# Substitutions in a minibinder against TusB

The binder covered a surface of the sulfurtransferase complex subunit TusB made up of a helix near the N terminus, its flanking loops and the C-terminal strand. Exposed hydrophobic side chains lay there among charged ones.

Target sequence: MLHTLMKSPYFIDLDTMFLMVDLNDDIIMLQDGVIFAVDENFVLTYKSYINIIYILKEDLEARGLKNINSSFKVINYIQFVQLTFKHTTQMNW

Starting minibinder, 91 residues: RIRLLNAPEGMDVRRGRLFRAEVRGRELYEWIAGENVWPMSADRDDDGDLLLTPVSPDSAMSRDSVERSPDPRIITIGSKVFTEVDADDLQ

Computed backbone of the complex, before any changes:
């Protein structure tokens, strides 16, 4: 399952979200969801999940966000399309 | 008693079914109606009633994520096995 985050951290029950995340799932941050990458509380609380979290480069650049934890997988638009083909099911949070 | 709160437009609260799993010592609830599955945030009031709210108005997954079993009260989503909550507990 591909889990999509498009909203700022303040609007999501992250504990319930991460209960839903399975072994072969991936997470993608798009739009305002990329703000999670610079939220220190998020990074510390969910650090064991960061290696399955992808971030769209274009959305980071549009918001001027830099110095992203190296465990996040920053991807371009082509890689984002490839990620969507990996999964048969999707959930928007 | 179990109460559904803040149901978004498109979530059928009359024809849906509630499912429960235990995951890492915590309860995970899913509301299933039509072609959608809604993960639920769970809280309890002072009387001990279970208050369920969709995690977000747009937090639905496709029913295609659900694997059926021979027992119609049991479903699987990913690695998690859910059991239907009795309708008599719903308000």

At the start, binder Val23, Arg26 and Leu28 gathered around target Leu19, while binder Pro39, Val55 and Met61 covered a patch including target Met20, Met91 and Trp93. Binder Asp58 and Lys80 formed salt bridges with target Lys7 and Asp22, respectively.

However plausible, the structures and binding effects described here were computed, not measured. Each design was built on and compared with the best one so far, called the reference.

## Ser41→Tyr

Ser41→Tyr came out behind the starting design in the prediction. On binder strand 4, serine had hydrogen-bonded to target Asp13. Tyrosine instead lay against target Asp13, Thr16 and Trp93, while binder Pro39 lost Trp93 and binder Val55 lost Asp13. The ring may have crowded a site that its neighbours already filled.

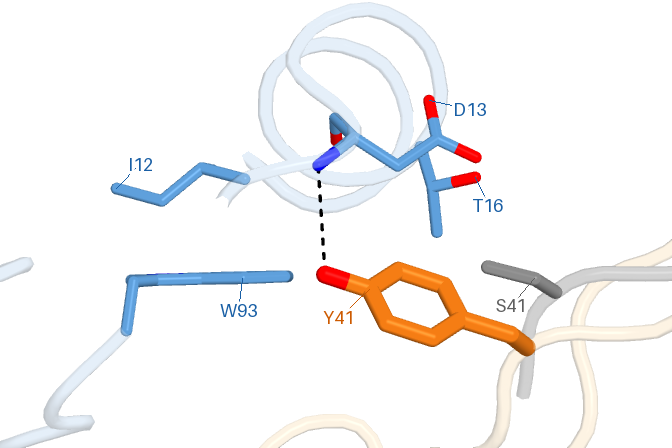
Ser41→Tyr beside target Asp13, Thr16 and Trp93, with the old side chain gray, the new one orange and target residues blue. These views use one predicted model apiece and draw its polar contacts as dashes; the text follows the consensus of the predictions, so the two can differ.

## Arg26→Pro

With Arg26→Pro, the design was far less likely to bind, by the model. Arginine on binder strand 3 had rested against target Leu19, but the variant could not be placed reliably. Proline lacks a backbone amide hydrogen and restricts backbone geometry, so it may have distorted the strand as well as removing that contact.

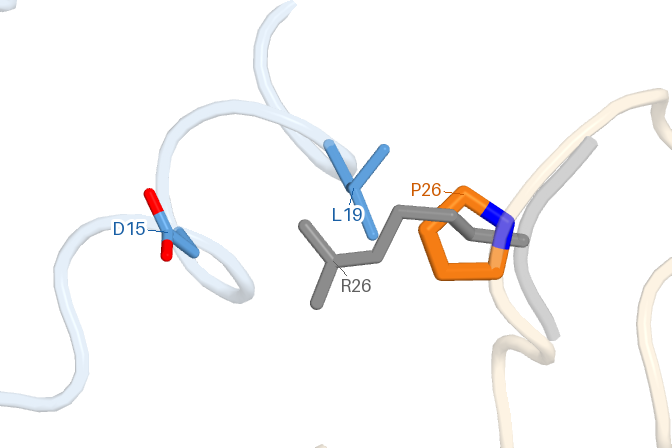
Arg26→Pro laid onto the earlier design's pose, near target Asp15 and Leu19.

## Arg24→Lys/Pro39→Leu/Val55→Gly

Arg24→Lys/Pro39→Leu/Val55→Gly was expected to reduce affinity greatly. Binder Arg24 had hydrogen-bonded to the backbone of target Phe18, Pro39 had covered target Met91 and Trp93, and Val55 had met target Asp13, Thr16 and Trp93. No dependable binding arrangement emerged for the variant. Disturbed packing around Trp93 was a plausible cause, although no substitution was tested alone.

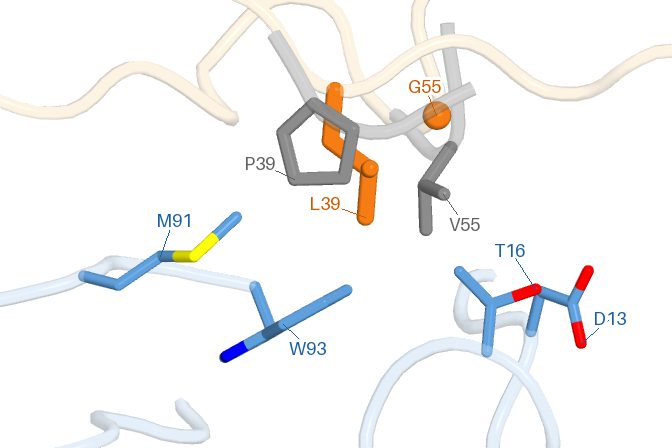
Pro39→Leu and Val55→Gly with target Asp13, Thr16, Met91 and Trp93.

## Ser79→Gln

Ser79→Gln left predicted affinity about the same and was not kept. This binder loop serine had hydrogen-bonded to target Asp22 through both backbone and side chain. Glutamine preserved the backbone bond and leaned against Asp22, suggesting that the hydroxyl was dispensable.

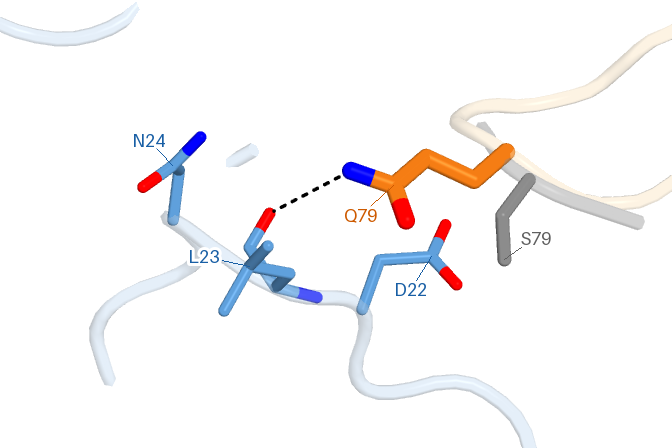
Ser79→Gln near target Asp22, Leu23 and Asn24.

## Met61→Tyr/Ser79→Asn/Lys80→Val

A weaker binder was expected from Met61→Tyr/Ser79→Asn/Lys80→Val. Tyrosine kept methionine's contact with target Met91 but lost Met1 and Met20, and asparagine only grazed target Asp22. Valine still touched target Met20, without lysine's salt bridge to Asp22 or hydrogen bond to the Leu19 backbone. New contacts from binder Val55, Pro57 and Ser59 apparently did not compensate, and the cost could not be assigned to one substitution.

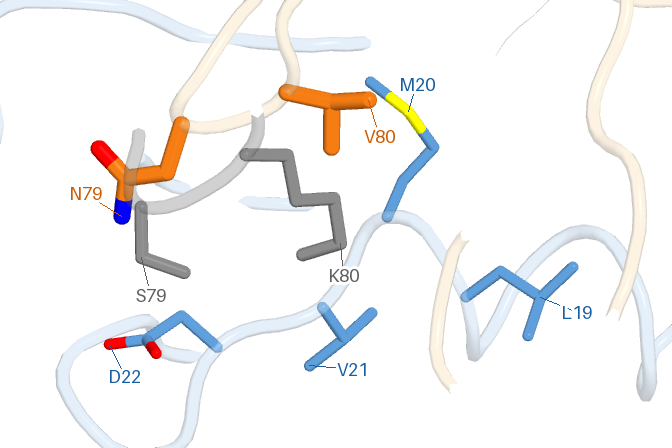
Lys80→Val and Ser79→Asn with target Leu19, Met20, Val21 and Asp22.

## Thr83→Arg

Thr83→Arg came out about level in the prediction, and the reference stayed. Neither side chain at this position on binder strand 7 made lasting contact with the target, which probably explained why the added charge mattered little.

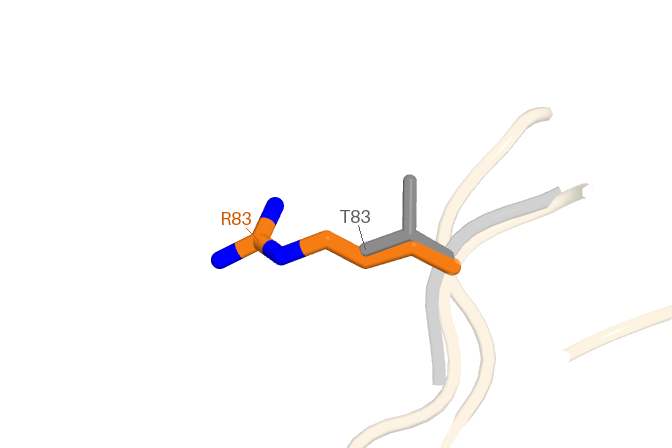
Thr83→Arg, with no target residue close enough to be drawn.

## Lys80→Leu

Lys80→Leu made binding much less likely, by the model. Leucine on binder strand 7 still met target Met20 but could not reproduce lysine's polar bonds to Leu19 and Asp22. The losses spread: binder Arg24 gave up its bond to target Phe18, Leu28 its contact with target Met20, and Ser79 its backbone bond to target Asp22. A branched hydrophobic side chain may have fitted this polar edge poorly and unsettled its neighbours.

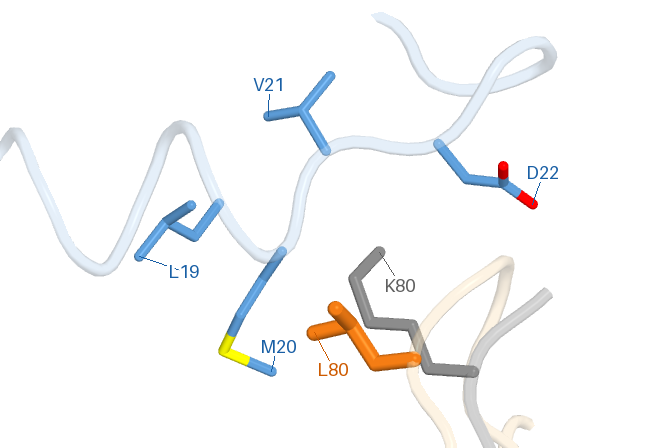
Lys80→Leu beside target Leu19, Met20, Val21 and Asp22.

## Ser56→Glu/Asp58→His/Ser59→Thr

The prediction put Ser56→Glu/Asp58→His/Ser59→Thr behind the reference. In this binder loop, Ser56 had brushed target Lys7 and Trp93, and Asp58 had paired with Lys7; neither replacement held a contact. Threonine turned the faint contacts of Ser59 into a hydrogen bond with the backbone of target Asn92. The lost charge pair or an altered loop shape may have outweighed that gain.

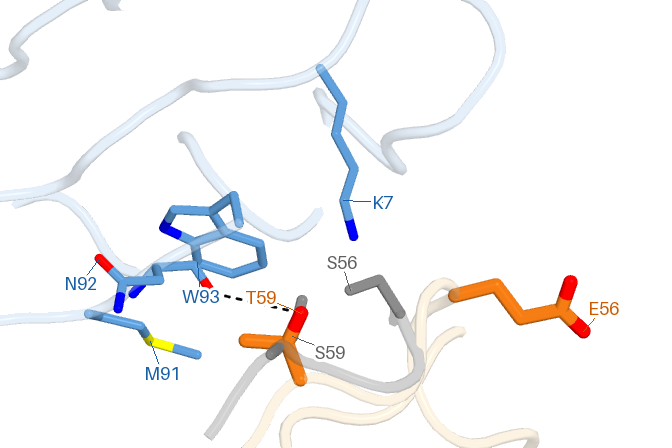
Ser59→Thr and Ser56→Glu with target Lys7, Met91, Asn92 and Trp93.

## Ser59→Arg

Ser59→Arg was expected to reduce affinity. Serine had only skimmed target Met91, Asn92 and Trp93. Arginine settled against Asn92, but binder Val55 lost target Asp13 and binder Asp58 lost its salt bridge to target Lys7. Accommodating the long, positive side chain may have pulled the loop out of position.

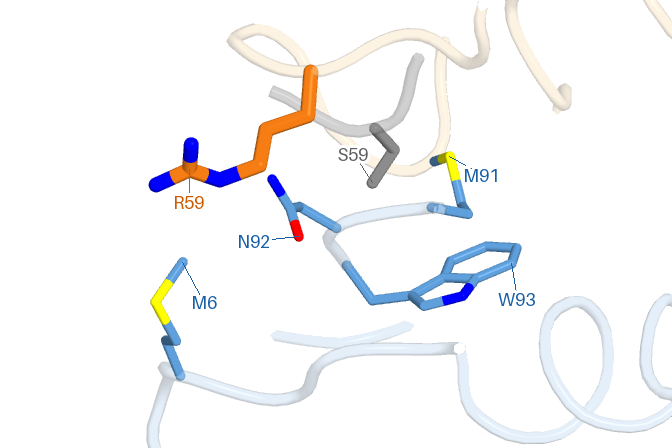
Ser59→Arg near target Met6, Met91, Asn92 and Trp93.

## Ala60→Thr

Ala60→Thr came out ahead in the prediction and became the reference. Alanine had made only glancing contact with target Met91 and Asn92, whereas threonine formed a backbone-to-backbone hydrogen bond with Asn92. Nearby, binder Asp58 added packing against target Lys7, and binder Ser59 against target Trp93. Because the new bond used the main chain, the β-branched residue probably helped by favoring a loop shape that matched the target strand.

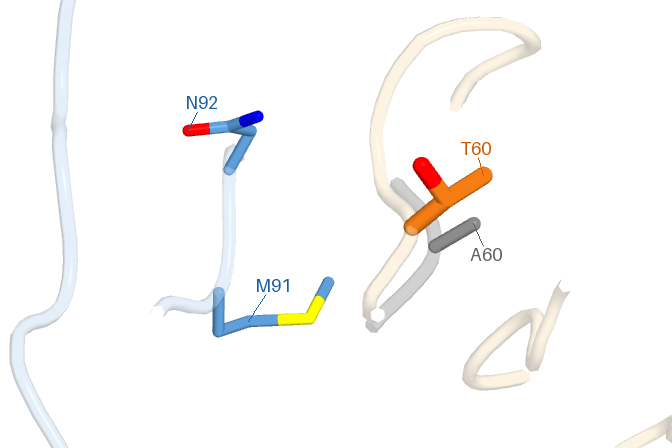
Ala60→Thr beside target Met91 and Asn92.

## Ser59→Leu

Added to the Thr60 reference, Ser59→Leu was expected to give a weaker binder. Leucine extended serine's contact with target Trp93 to Met91 and Asn92, and binder Arg24 and Arg26 gained polar bonds to target Tyr49 and Asp15. However, binder Glu30, Pro39 and Val55 lost contact with target Met20, Trp93 and Asp13, respectively. As with arginine, extra bulk here seemed to buy local contact at the expense of fit elsewhere.

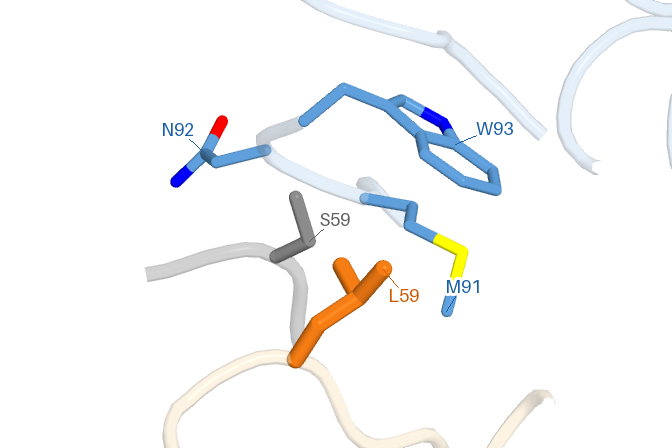
Ser59→Leu with target Met91, Asn92 and Trp93.

## Met61→Phe

The Met61→Phe design was about as likely to bind as the reference, by the model, and was not adopted. The ring kept this loop position's contacts with target Met20 and Met91 and added Met1. Binder Arg24 and Ser59 gained hydrogen bonds, while Val55 lost target Asp13 and Asp58 lost target Lys7, salt bridge included. Gains and losses may have cancelled.

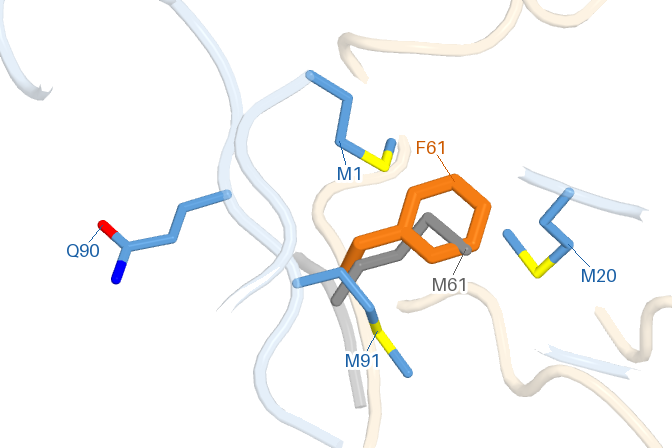
Met61→Phe among target Met1, Met20, Gln90 and Met91.

## Lys80→Leu with Thr60 present

Repeated on the Thr60 reference, Lys80→Leu fell far behind in the prediction. Lysine had hydrogen-bonded to the backbone of target Leu19 and Met20, lain against Met20 and paired with Asp22. With leucine, the binder's placement was too uncertain for contacts to be read, consistent with a poor fit for this side chain in both backgrounds.

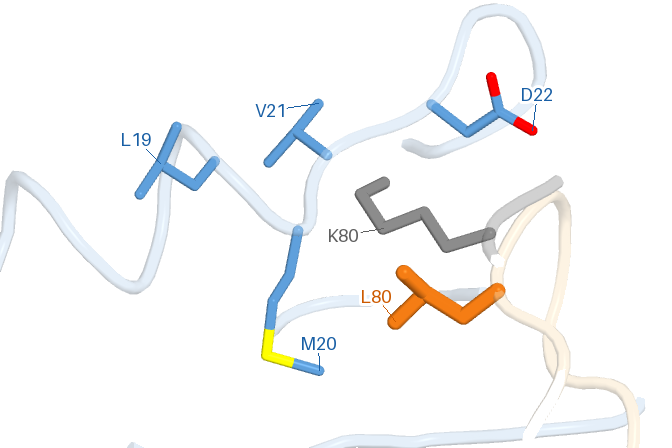
Lys80→Leu near target Leu19, Met20, Val21 and Asp22.

## Glu30→Leu

Glu30→Leu was expected to enhance affinity and was carried forward with Thr60. Both side chains, on binder strand 3, touched target Met20, and the only other change was that binder Pro39 lost contact with that methionine. The contacts alone did not explain the gain. Possibly leucine avoided the cost of stripping water from a carboxylate beside a nonpolar side chain.

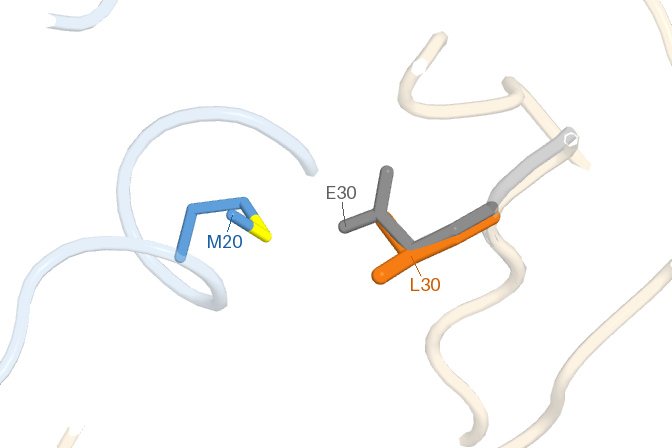
Glu30→Leu beside target Met20.

## Arg26→His/Asp58→Gly/Ser65→Arg

A much weaker binder was predicted for Arg26→His/Asp58→Gly/Ser65→Arg. The original binder residues had engaged target Leu19, Lys7 and Thr89, respectively, and none of the replacements maintained a contact. The binder shifted, and its Lys80 lost the hydrogen bond to target Leu19. Releasing separate parts of the interface together probably loosened the whole, though each substitution's share remained unknown.

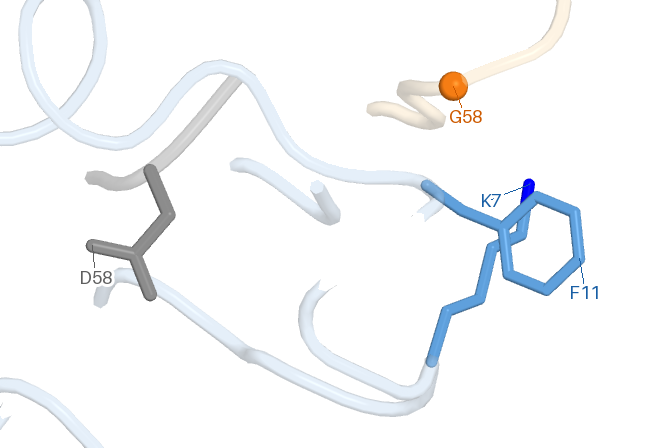
Asp58→Gly near target Lys7 and Phe11, with the old binder laid onto the new pose.

## Glu9→Pro/Glu27→Asp/Ser65→Ala

Glu9→Pro/Glu27→Asp/Ser65→Ala was more likely to bind, by the model, and all three substitutions entered the reference. Their own contacts scarcely changed: loop position 9 stayed off the target, strand position 27 still grazed target Leu19, and loop position 65 still met target Thr89.

Elsewhere, binder Thr60 added a hydrogen bond to target Asn92, Ser56 reached target Trp93, and Pro39 regained target Met20 as binder Met61 lost it. A subtle change in binder shape might have been responsible, but no single substitution could be credited.

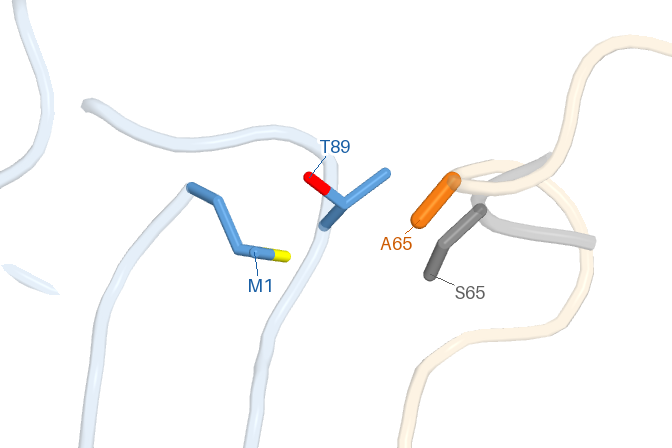
Ser65→Ala with target Met1 and Thr89.

## Phe82→Val

Phe82→Val lowered the expected affinity. Phenylalanine on binder strand 7 had only just reached target Met20. Valine held no target contact, and binder Ser59 lost target Trp93. So light a contact hardly explained the result; the ring may instead have supported the binder's own structure.

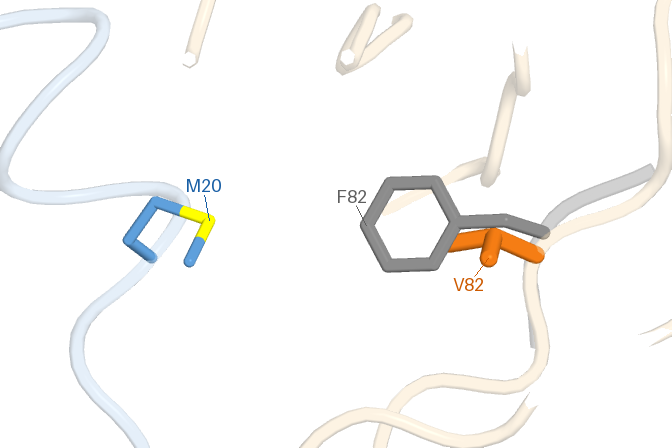
Phe82→Val near target Met20.

## Leu28→Phe

Leu28→Phe made little difference to predicted binding and was not retained. On binder strand 3, the ring kept leucine's contacts with target Leu19 and Met20 and added Thr16. Binder Met61 regained Met20, but binder Pro39, Val55 and Ser59 each lost some packing. The larger side chain seemed to redistribute contact without improving the fit.

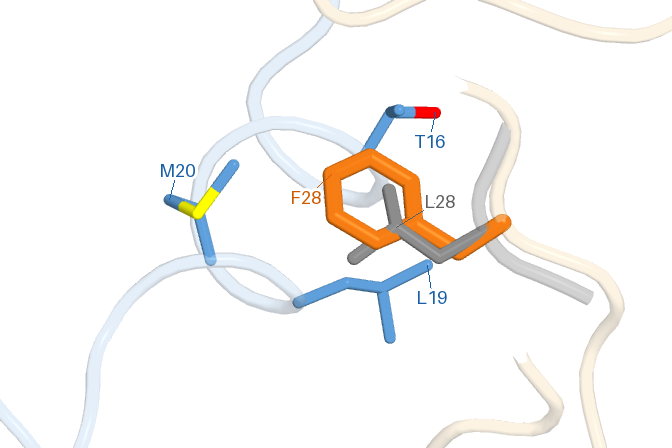
Leu28→Phe with target Thr16, Leu19 and Met20.

## Lys80→Ala

Lys80→Ala came out roughly even in the prediction, leaving the reference unchanged. Alanine gave up all of lysine's contacts with target Leu19, Met20 and Asp22, while binder Leu30 picked up contact with Met20. Lysine's polar bonds therefore appeared dispensable, at least in this background. The earlier leucine penalty may have reflected awkward bulk, although the intervening substitutions could also have made the site more tolerant.

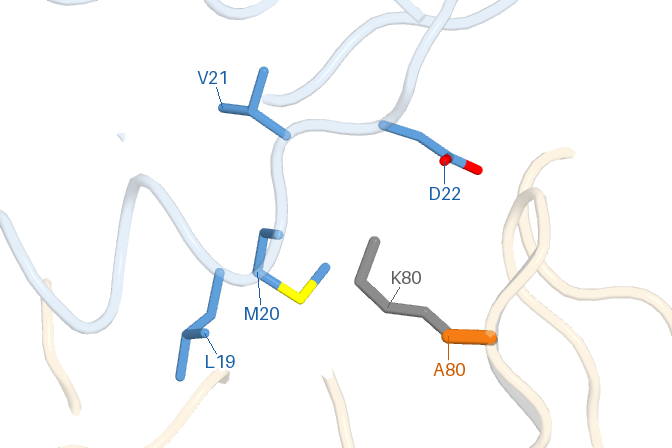
Lys80→Ala beside target Leu19, Met20, Val21 and Asp22.

## The final design and what the predictions favored

The best design carried Glu9→Pro/Glu27→Asp/Glu30→Leu/Ala60→Thr/Ser65→Ala. It came out far ahead of the start in the prediction, with a confidently modelled interface.

Final sequence: RIRLLNAPPGMDVRRGRLFRAEVRGRDLYLWIAGENVWPMSADRDDDGDLLLTPVSPDSTMSRDAVERSPDPRIITIGSKVFTEVDADDLQ

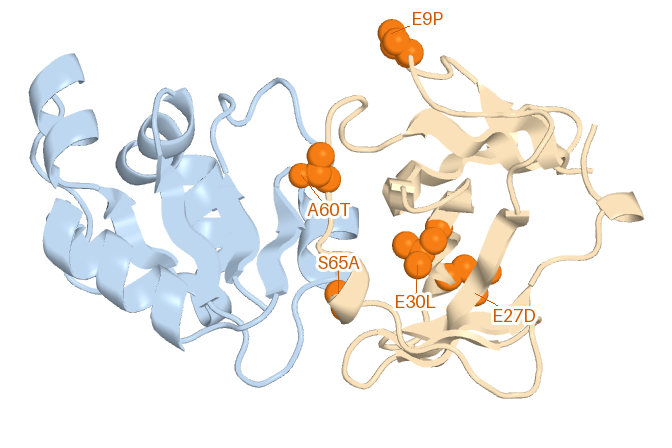
The whole final complex, with the target pale blue, the binder pale orange and side chains that differ from the start as orange spheres.

The predictions favored nonpolar cover for target Leu19, Met20, Met91 and Trp93. Binder Val23, Leu28, Pro39, Val55 and Met61 supplied it, helped by the long side chains of Arg24 and Arg26. Phenylalanine was tolerated at 28 and 61 without benefit. Leucine was preferred to glutamate at 30, although its contact with target Met20 was not steady in the final complex.

Around that patch, the favored design used mostly compact polar residues. Binder Thr60 and Ser62 bonded backbone to backbone with target Asn92 and Gln90. Binder Ser41 met target Asp13, Ser56 and Asp58 met target Lys7, and the longer Arg24 reached target Phe18 and Tyr49. Binder Ser79 and Lys80 engaged target Asp22, though glutamine at 79 or alanine at 80 did about as well where tested.

The predictions argued against proline at binder position 26, tyrosine at 41, bulky residues at 59, leucine at 80 and shrinking Phe82 to valine. Overall, they favored small side chains where the fit was already close, since larger ones often gained contacts of their own while their neighbours lost some.